User: A tryptophan sits beside a proline in a helical stretch of this target, an HTH HARE-type domain-containing protein from Alphaproteobacteria. I have a nanobody design against it, numbered sequentially rather than by an antibody scheme.

Target: MLRREERDRFEAATGFGGASGMKPAGEFHASVDYQSVRCHGREFRLGPIQAQVVRILHAAAKQGDPWQSGKAVLSQAGSRSLKMADVFKSKKDWPLLIESNGRGAYRLAGL

Starting nanobody: DVQLVESGGGLVQPGGSLRLSCAASESIFSLGNMAWYRQGPGEQRELVAVINNEGDTVYADSVKGRFTISRDNAKNMVYLLMSNLRPEDTAVYYCNRLSREPWGQGTQVTVSS

Structure prediction before any mutation:
């Protein structure tokens, strides 16, 4: 029998489709500084530049304009690199976090 | 509307191999990250593998070292090569964009002696 606290978290995490399949516990969650992000069943510990990229893309998704220029986002985040893949090279699972349209635009995956 | 059609499933003995295919109705390059999911009998659908346009991949721990996702943007195809199959890999396999509806019909993989 689940403890009350575990039951409450379980019900919240699975409320979208009942007995749904590959739904993570919550859809997308980020700490206030975006250095701790959970999505698609993976926890990401982000460096300051990576966190700013995710923050910018998250704000864009919330405004209904999720696809953003990678160069613009990276510049705004303070990155010296102009390549999103270089910025996220240290995070092997980053394809679960960010997706590319193949033409220089990026969005949070699934948002 | 994007249509994704899975194929290549079947009955296979433990230790065997299968290659699943996913044909897309439009450019998978423009679709972005592509994924394989599976749902076993009485189980929740789970993410199996993801591949982005740059070829970076992520795998579920249960399939690492045995499964390989790949994409052919020119043919608008996504593949899942499954090796060393085990009974617990028995499921309907679905191809999709990451975390997007709708879902296709899937292709059944059954691993049994």
């Amino acid at each position: 029998m689940l403890r009350r606290e575990e039951r409450d978290r379980f019900e919240a995490a699975t409320g979208f489709g009942g007995a749904s399949g590959m739904k993570p516990a919550g859809e997308f969650h980020a700490s206030v500084d975006y250095q701790s992000v959970r999505c698609h069943g993976r926890e990401f510990r982000l460096g300051p530049i990576q966190a700013q990229v995710v923050r910018i893309l998250h704000a864009a998704a919330k405004q209904g304009d999720p696809w953003q220029s990678g160069k613009a986002v990276l510049s705004q985040a303070g990155s010296r690199s102009l390549k999103m893949a270089d910025v996220f090279k240290s995070k092997k699972d980053w394809p679960l976090l960010i997706e590319s349209n193949g033409r220089g635009a990026y969005r949070l995956a699934g948002l | 509307d994007v249509q994704l059609v899975e194929s290549g499933g079947g009955l296979v003995q433990p230790g065997g191999s299968l290659r699943l295919s996913c044909a897309a109705s439009e450019s998978i390059f423009s679709l972005g990250n592509m994924a394989w999911y599976r749902q076993g009998p009485g189980e929740q659908r789970e993410l199996v593998a993801v591949i982005n346009n740059e070829g970076d991949t992520v795998y579920a721990d249960s399939v690492k070292g045995r499964f390989t996702i790949s994409r052919d943007n020119a043919k608008n195809m996504v593949y899942l090569l499954m090796s060393n199959l085990r009974p617990e890999d028995t499921a309907v396999y679905y191809c999709n964009r990451l975390s997007r509806e709708p879902w296709g019909q899937g292709t059944q993989v059954t691993v049994s002696s």

Model: Every structure and binding outcome here is a model's prediction, with no assay behind it. Each variant is compared with the working design, the best one so far.

User: What does changing the nanobody's Gly32 to Asp do?

Model: Gly32, in CDR1, grazes target Glu99 and Ser100. With Asp, predicted binding is much weaker, and no reliable pose emerges. There may be little room for a side chain here.

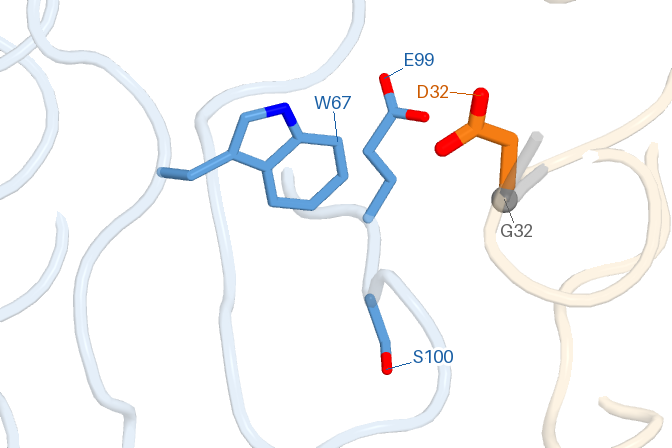
Gly32 to Asp, overlaid on the earlier pose near target Trp67, Glu99 and Ser100, with the old side chain gray, the new one orange and target residues blue. Here and below, any dashes link polar atoms that lie close in one sampled model; a bond that most other predictions lack is treated as absent in the text.

User: And Leu98 to Asn, in CDR3?

Model: Leu98 rests against target His40 and Leu96. The variant is less likely to bind, by the model. Asn hydrogen-bonds to target Glu99 and meets Ala109, but that probably cannot replace leucine's nonpolar packing.

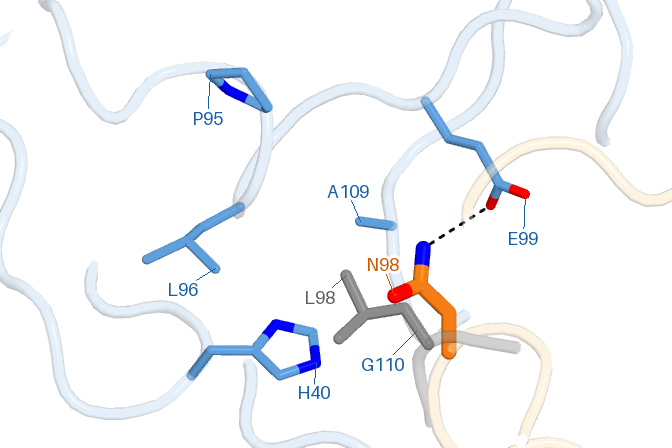
Leu98 to Asn, with target His40, Leu96, Glu99 and Ala109.

User: What about Leu98 to Ser?

Model: Replacing the same leucine against target His40 and Leu96 makes predicted binding far weaker. The model cannot place this variant with confidence. Both polar replacements suggest a need for hydrophobic bulk, and Ser offers less.

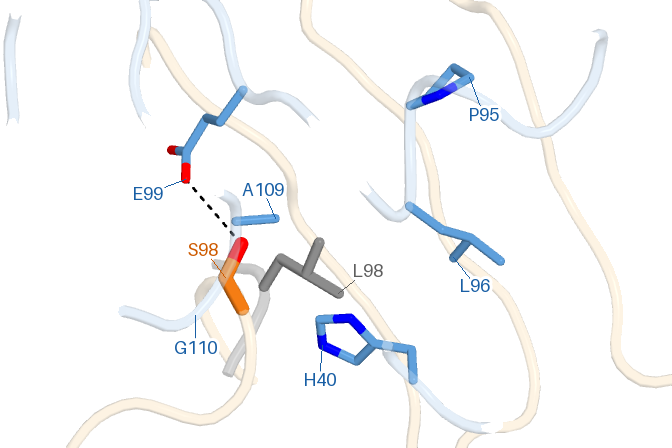
Leu98 to Ser, with target His40, Leu96 and Ala109.

User: How does Leu31 to Ile fare?

Model: This CDR1 leucine only brushes target Glu99. Predicted binding is about the same, so Leu stays. The pose shifts and Ile skims target Trp67 and Glu99, apparently too lightly to matter.

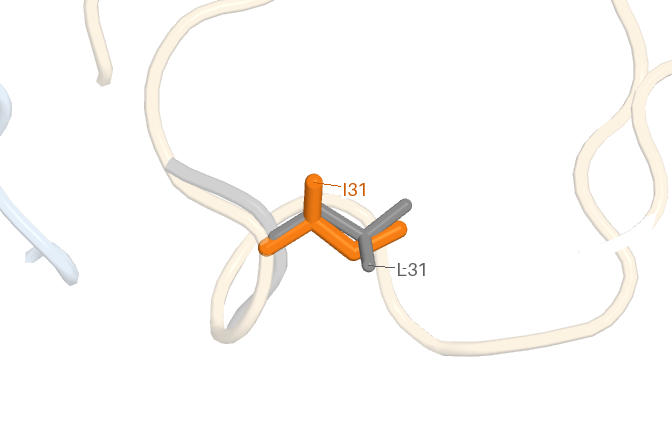
Leu31 to Ile, with the old binder overlaid on the new pose.

User: What happens with Ser99 to Thr?

Model: Ser99, in CDR3, hydrogen-bonds to target His40. Predicted binding is stronger, and Thr99 enters the working design. Thr holds no steady contact, but the pose shifts: nanobody Asp56 gains a hydrogen bond to target Trp94, while Leu98 leaves target Leu96. The benefit may come from that repositioning.

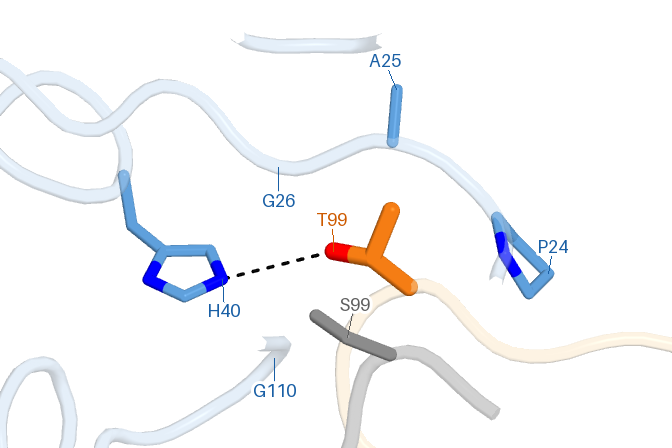
Ser99 to Thr, with target Pro24, His40 and Gly110.

User: And Val58 to Arg?

Model: Val58, in CDR2, lies against target Asp93, Pro95 and Leu96. By the model, the variant is far less likely to bind, and it has no dependable pose. A long, charged side chain probably fits this largely nonpolar patch poorly, despite the nearby aspartate.

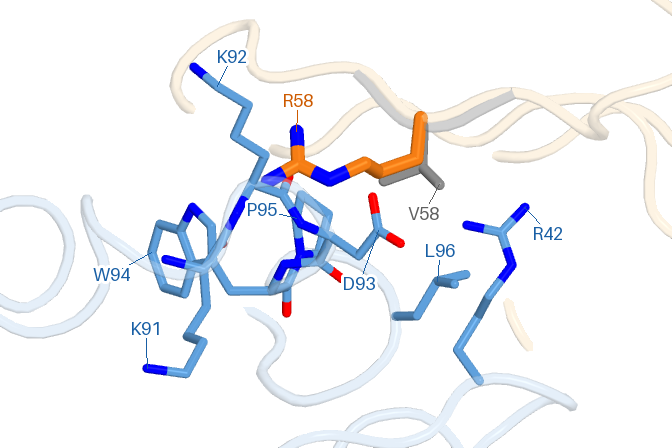
Val58 to Arg, overlaid on the earlier pose near target Asp93, Pro95 and Leu96.

User: What of Phe29 to Leu?

Model: The CDR1 phenylalanine leans on target Gly102. This variant is more likely to bind, by the model, so Leu29 is kept. The pose moves, leaving Leu in light contact with target Ser100, Asn101 and Gly102. A smaller side chain may settle more easily beside this loop.

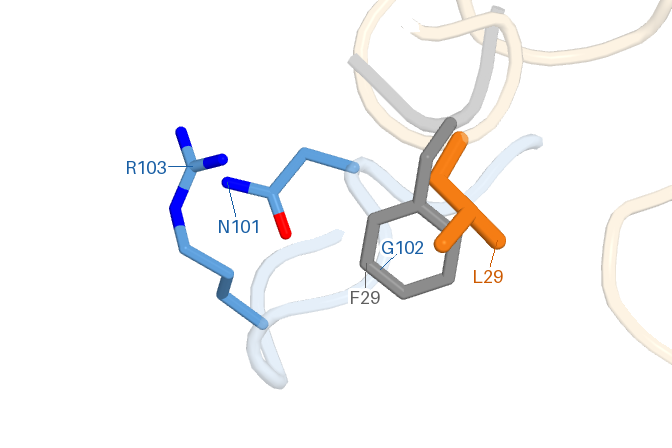
Phe29 to Leu, with target Asn101, Gly102 and Arg103.

User: How about Asn52 to Phe?

Model: Asn52, in CDR2, sits against target Pro95. Predicted binding becomes much weaker, with no trustworthy pose. Aromatic rings often stack well on proline, but this one may be too large for the space.

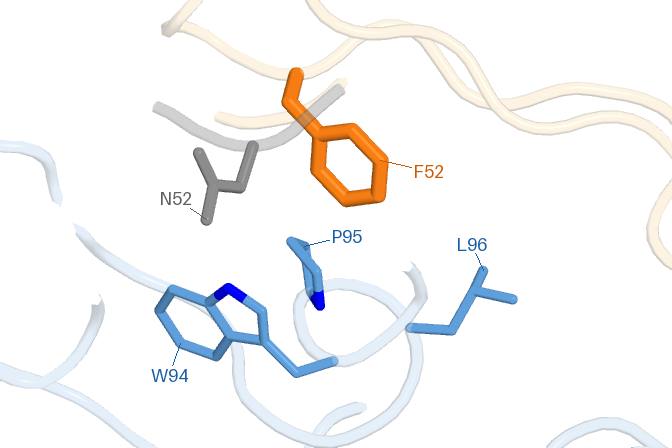
Asn52 to Phe, with target Trp94, Pro95 and Leu96.

User: And the nanobody's Glu101 to Gly?

Model: This CDR3 glutamate makes no lasting contact with the target. Predicted binding comes out stronger, and Gly101 joins Thr99 and Leu29. Gly makes no steady contact either, but nanobody Leu47 and Val58 now reach target Met22, and Glu54 meets target Trp94. The effect looks indirect, perhaps through loop flexibility or the lost charge.

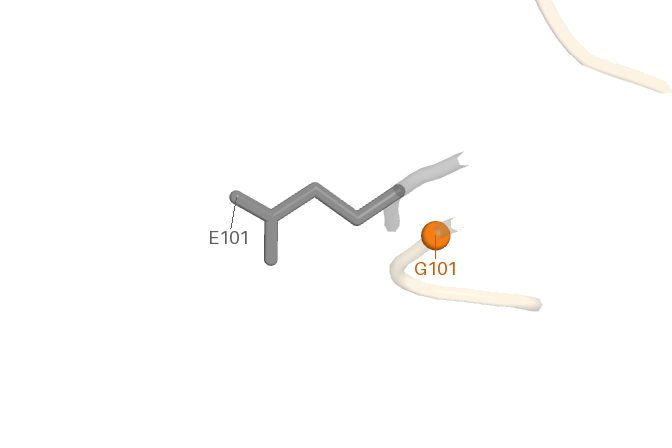
Glu101 to Gly, with the old binder overlaid on the new pose.

User: What does Asp56 to Ile do?

Model: Asp56, in CDR2, hydrogen-bonds to target Trp94 and touches Pro95. The change gives weaker predicted binding. Ile contacts both residues but cannot make the hydrogen bond, and neighboring contacts with target Trp94, Pro95 and Met22 disappear. That bond probably helps position the loop.

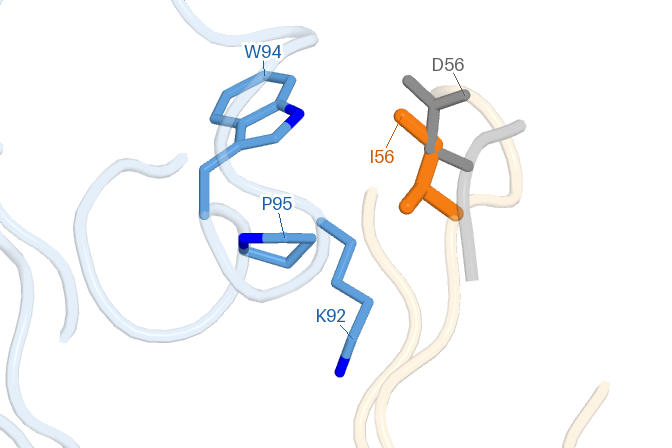
Asp56 to Ile, with target Lys92, Trp94 and Pro95.

User: And Asn53 to His?

Model: Asn53, also in CDR2, hydrogen-bonds to the backbone of target Ser100. With His, the nanobody is less likely to bind, by the model. The bond survives and the ring adds contacts along target Ser100 to Gly102, but nanobody Asp56 loses target Pro95. The ring may nudge CDR2 out of place.

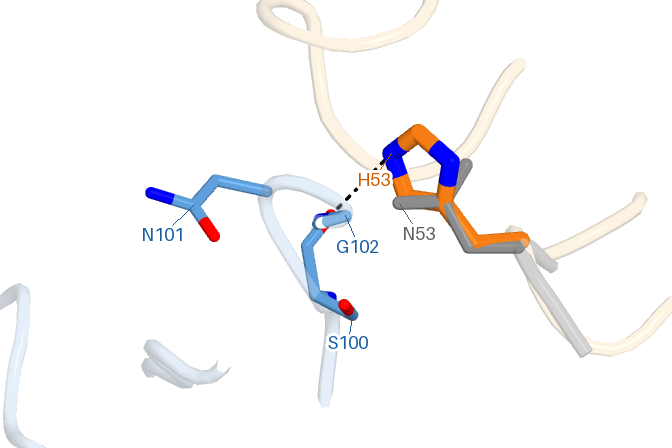
Asn53 to His, with target Ser100, Asn101 and Gly102.

User: What about Asn53 to Ser?

Model: The starting point is the same bond to target Ser100's backbone, and predicted binding is again weaker. Ser still hydrogen-bonds to that residue, but nanobody Glu54 and Asp56 lose their packing with target Trp94 and Pro95, respectively. Asn seems the right length to bond while keeping CDR2 seated.

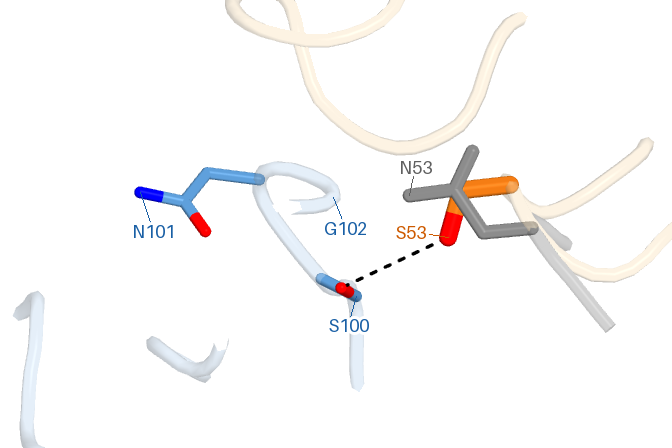
Asn53 to Ser, with target Ser100, Asn101 and Gly102.

User: How does Gly32 to Arg turn out?

Model: The glycine has only slight contact with target Glu99 and Ser100. With Arg, the model finds binding far less likely. Arg forms a salt bridge with target Glu99 and touches Trp67, Ser100 and Asn101, but it approaches the like charge of target Arg107, and CDR2 loses contacts with target Trp94 and Pro95. Since both charges fare badly, crowding or a backbone shape that needs glycine is the likelier cause.

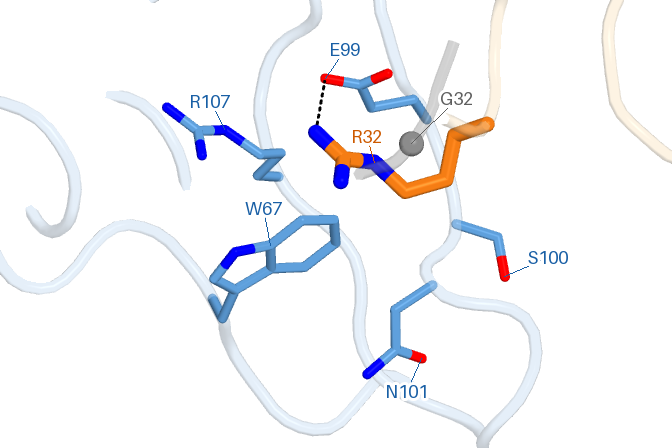
Gly32 to Arg, with target Trp67, Glu99, Ser100, Asn101 and Arg107.

User: And Val50 to Trp?

Model: Val50, in CDR2, nestles against target Pro95 and Leu96. Predicted binding is far weaker, and the model settles on no convincing pose. The large indole probably overfills a spot that valine fits.

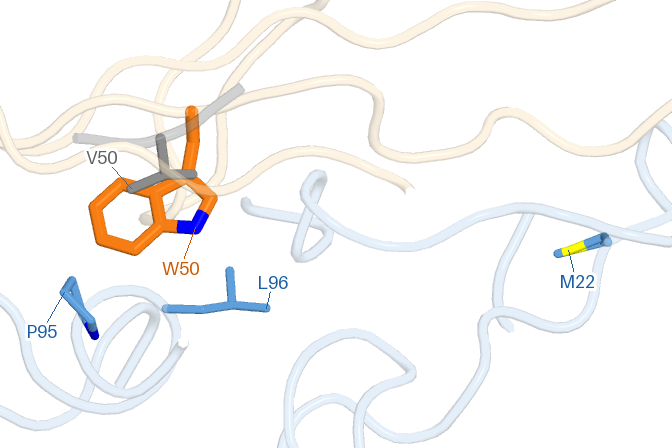
Val50 to Trp, with target Met22, Pro95 and Leu96.

User: What comes of Glu54 to Asp?

Model: Glu54, in CDR2, lies against target Trp94. The variant is about as likely to bind, by the model, and Glu remains. The shorter Asp just grazes target Ala85 and Trp94, suggesting that close packing here contributes little.

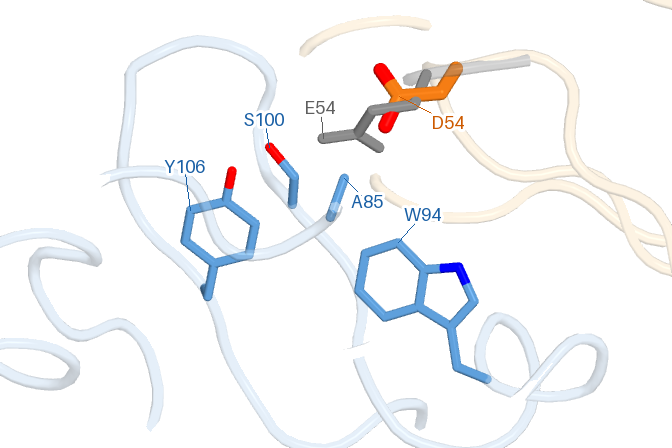
Glu54 to Asp, with target Ala85 and Trp94.

User: And Asn33 to Gly?

Model: Asn33, in CDR1, hydrogen-bonds to the backbone of target Pro95 and Ile98, and meets Glu99 through both packing and a bond from its own backbone. Without this side chain, predicted binding is much weaker. Gly keeps only a faint contact with target Glu99, and CDR2 loses contacts with target Trp94 and Pro95. The amide probably anchors the surrounding interface.

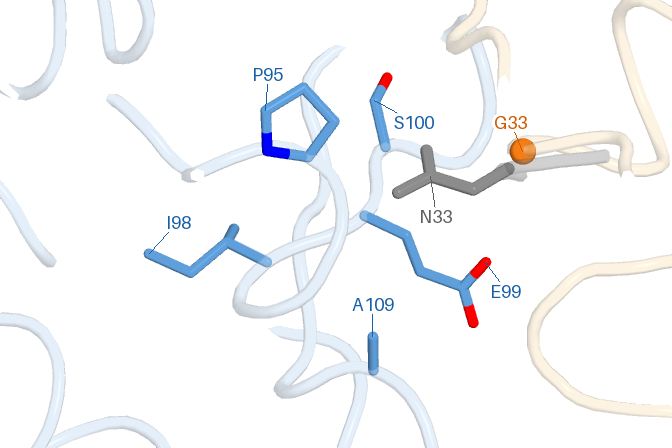
Asn33 to Gly, with target Pro95, Ile98 and Glu99.

User: Which design is best overall, and what does this target want?

Model: The best combines Ser99 to Thr, Phe29 to Leu and Glu101 to Gly. By the model, it is far more likely to bind than the starting nanobody, and its interface is confidently predicted.

Final nanobody: DVQLVESGGGLVQPGGSLRLSCAASESILSLGNMAWYRQGPGEQRELVAVINNEGDTVYADSVKGRFTISRDNAKNMVYLLMSNLRPEDTAVYYCNRLTRGPWGQGTQVTVSS

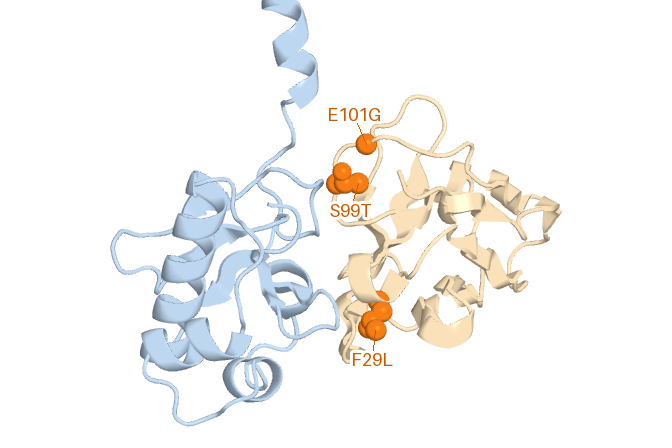
The final complex, with the target pale blue, the nanobody pale orange and the changed side chains as orange spheres.

The predictions favor a close fit around target Trp94, Pro95 and Leu96, using compact side chains at nanobody Val50, Asn52 and Val58. They favor precisely placed hydrogen bonds: Asn33 to the backbone of target Pro95 and Ile98, Asn53 to that of target Ser100, and Asp56 to target Trp94. Nanobody position 98 does best with hydrophobic leucine, against target His40 and Ala109, and position 32 with glycine.

At the nanobody's margins, the model prefers Leu29, Thr99 and Gly101, and tolerates conservative swaps at 31 and 54. It disfavors bulky side chains at 50, 52 and 58, either charge at 32, small polar residues at 98, and changes that add local contacts while loosening CDR2's hold on the target's tryptophan and proline.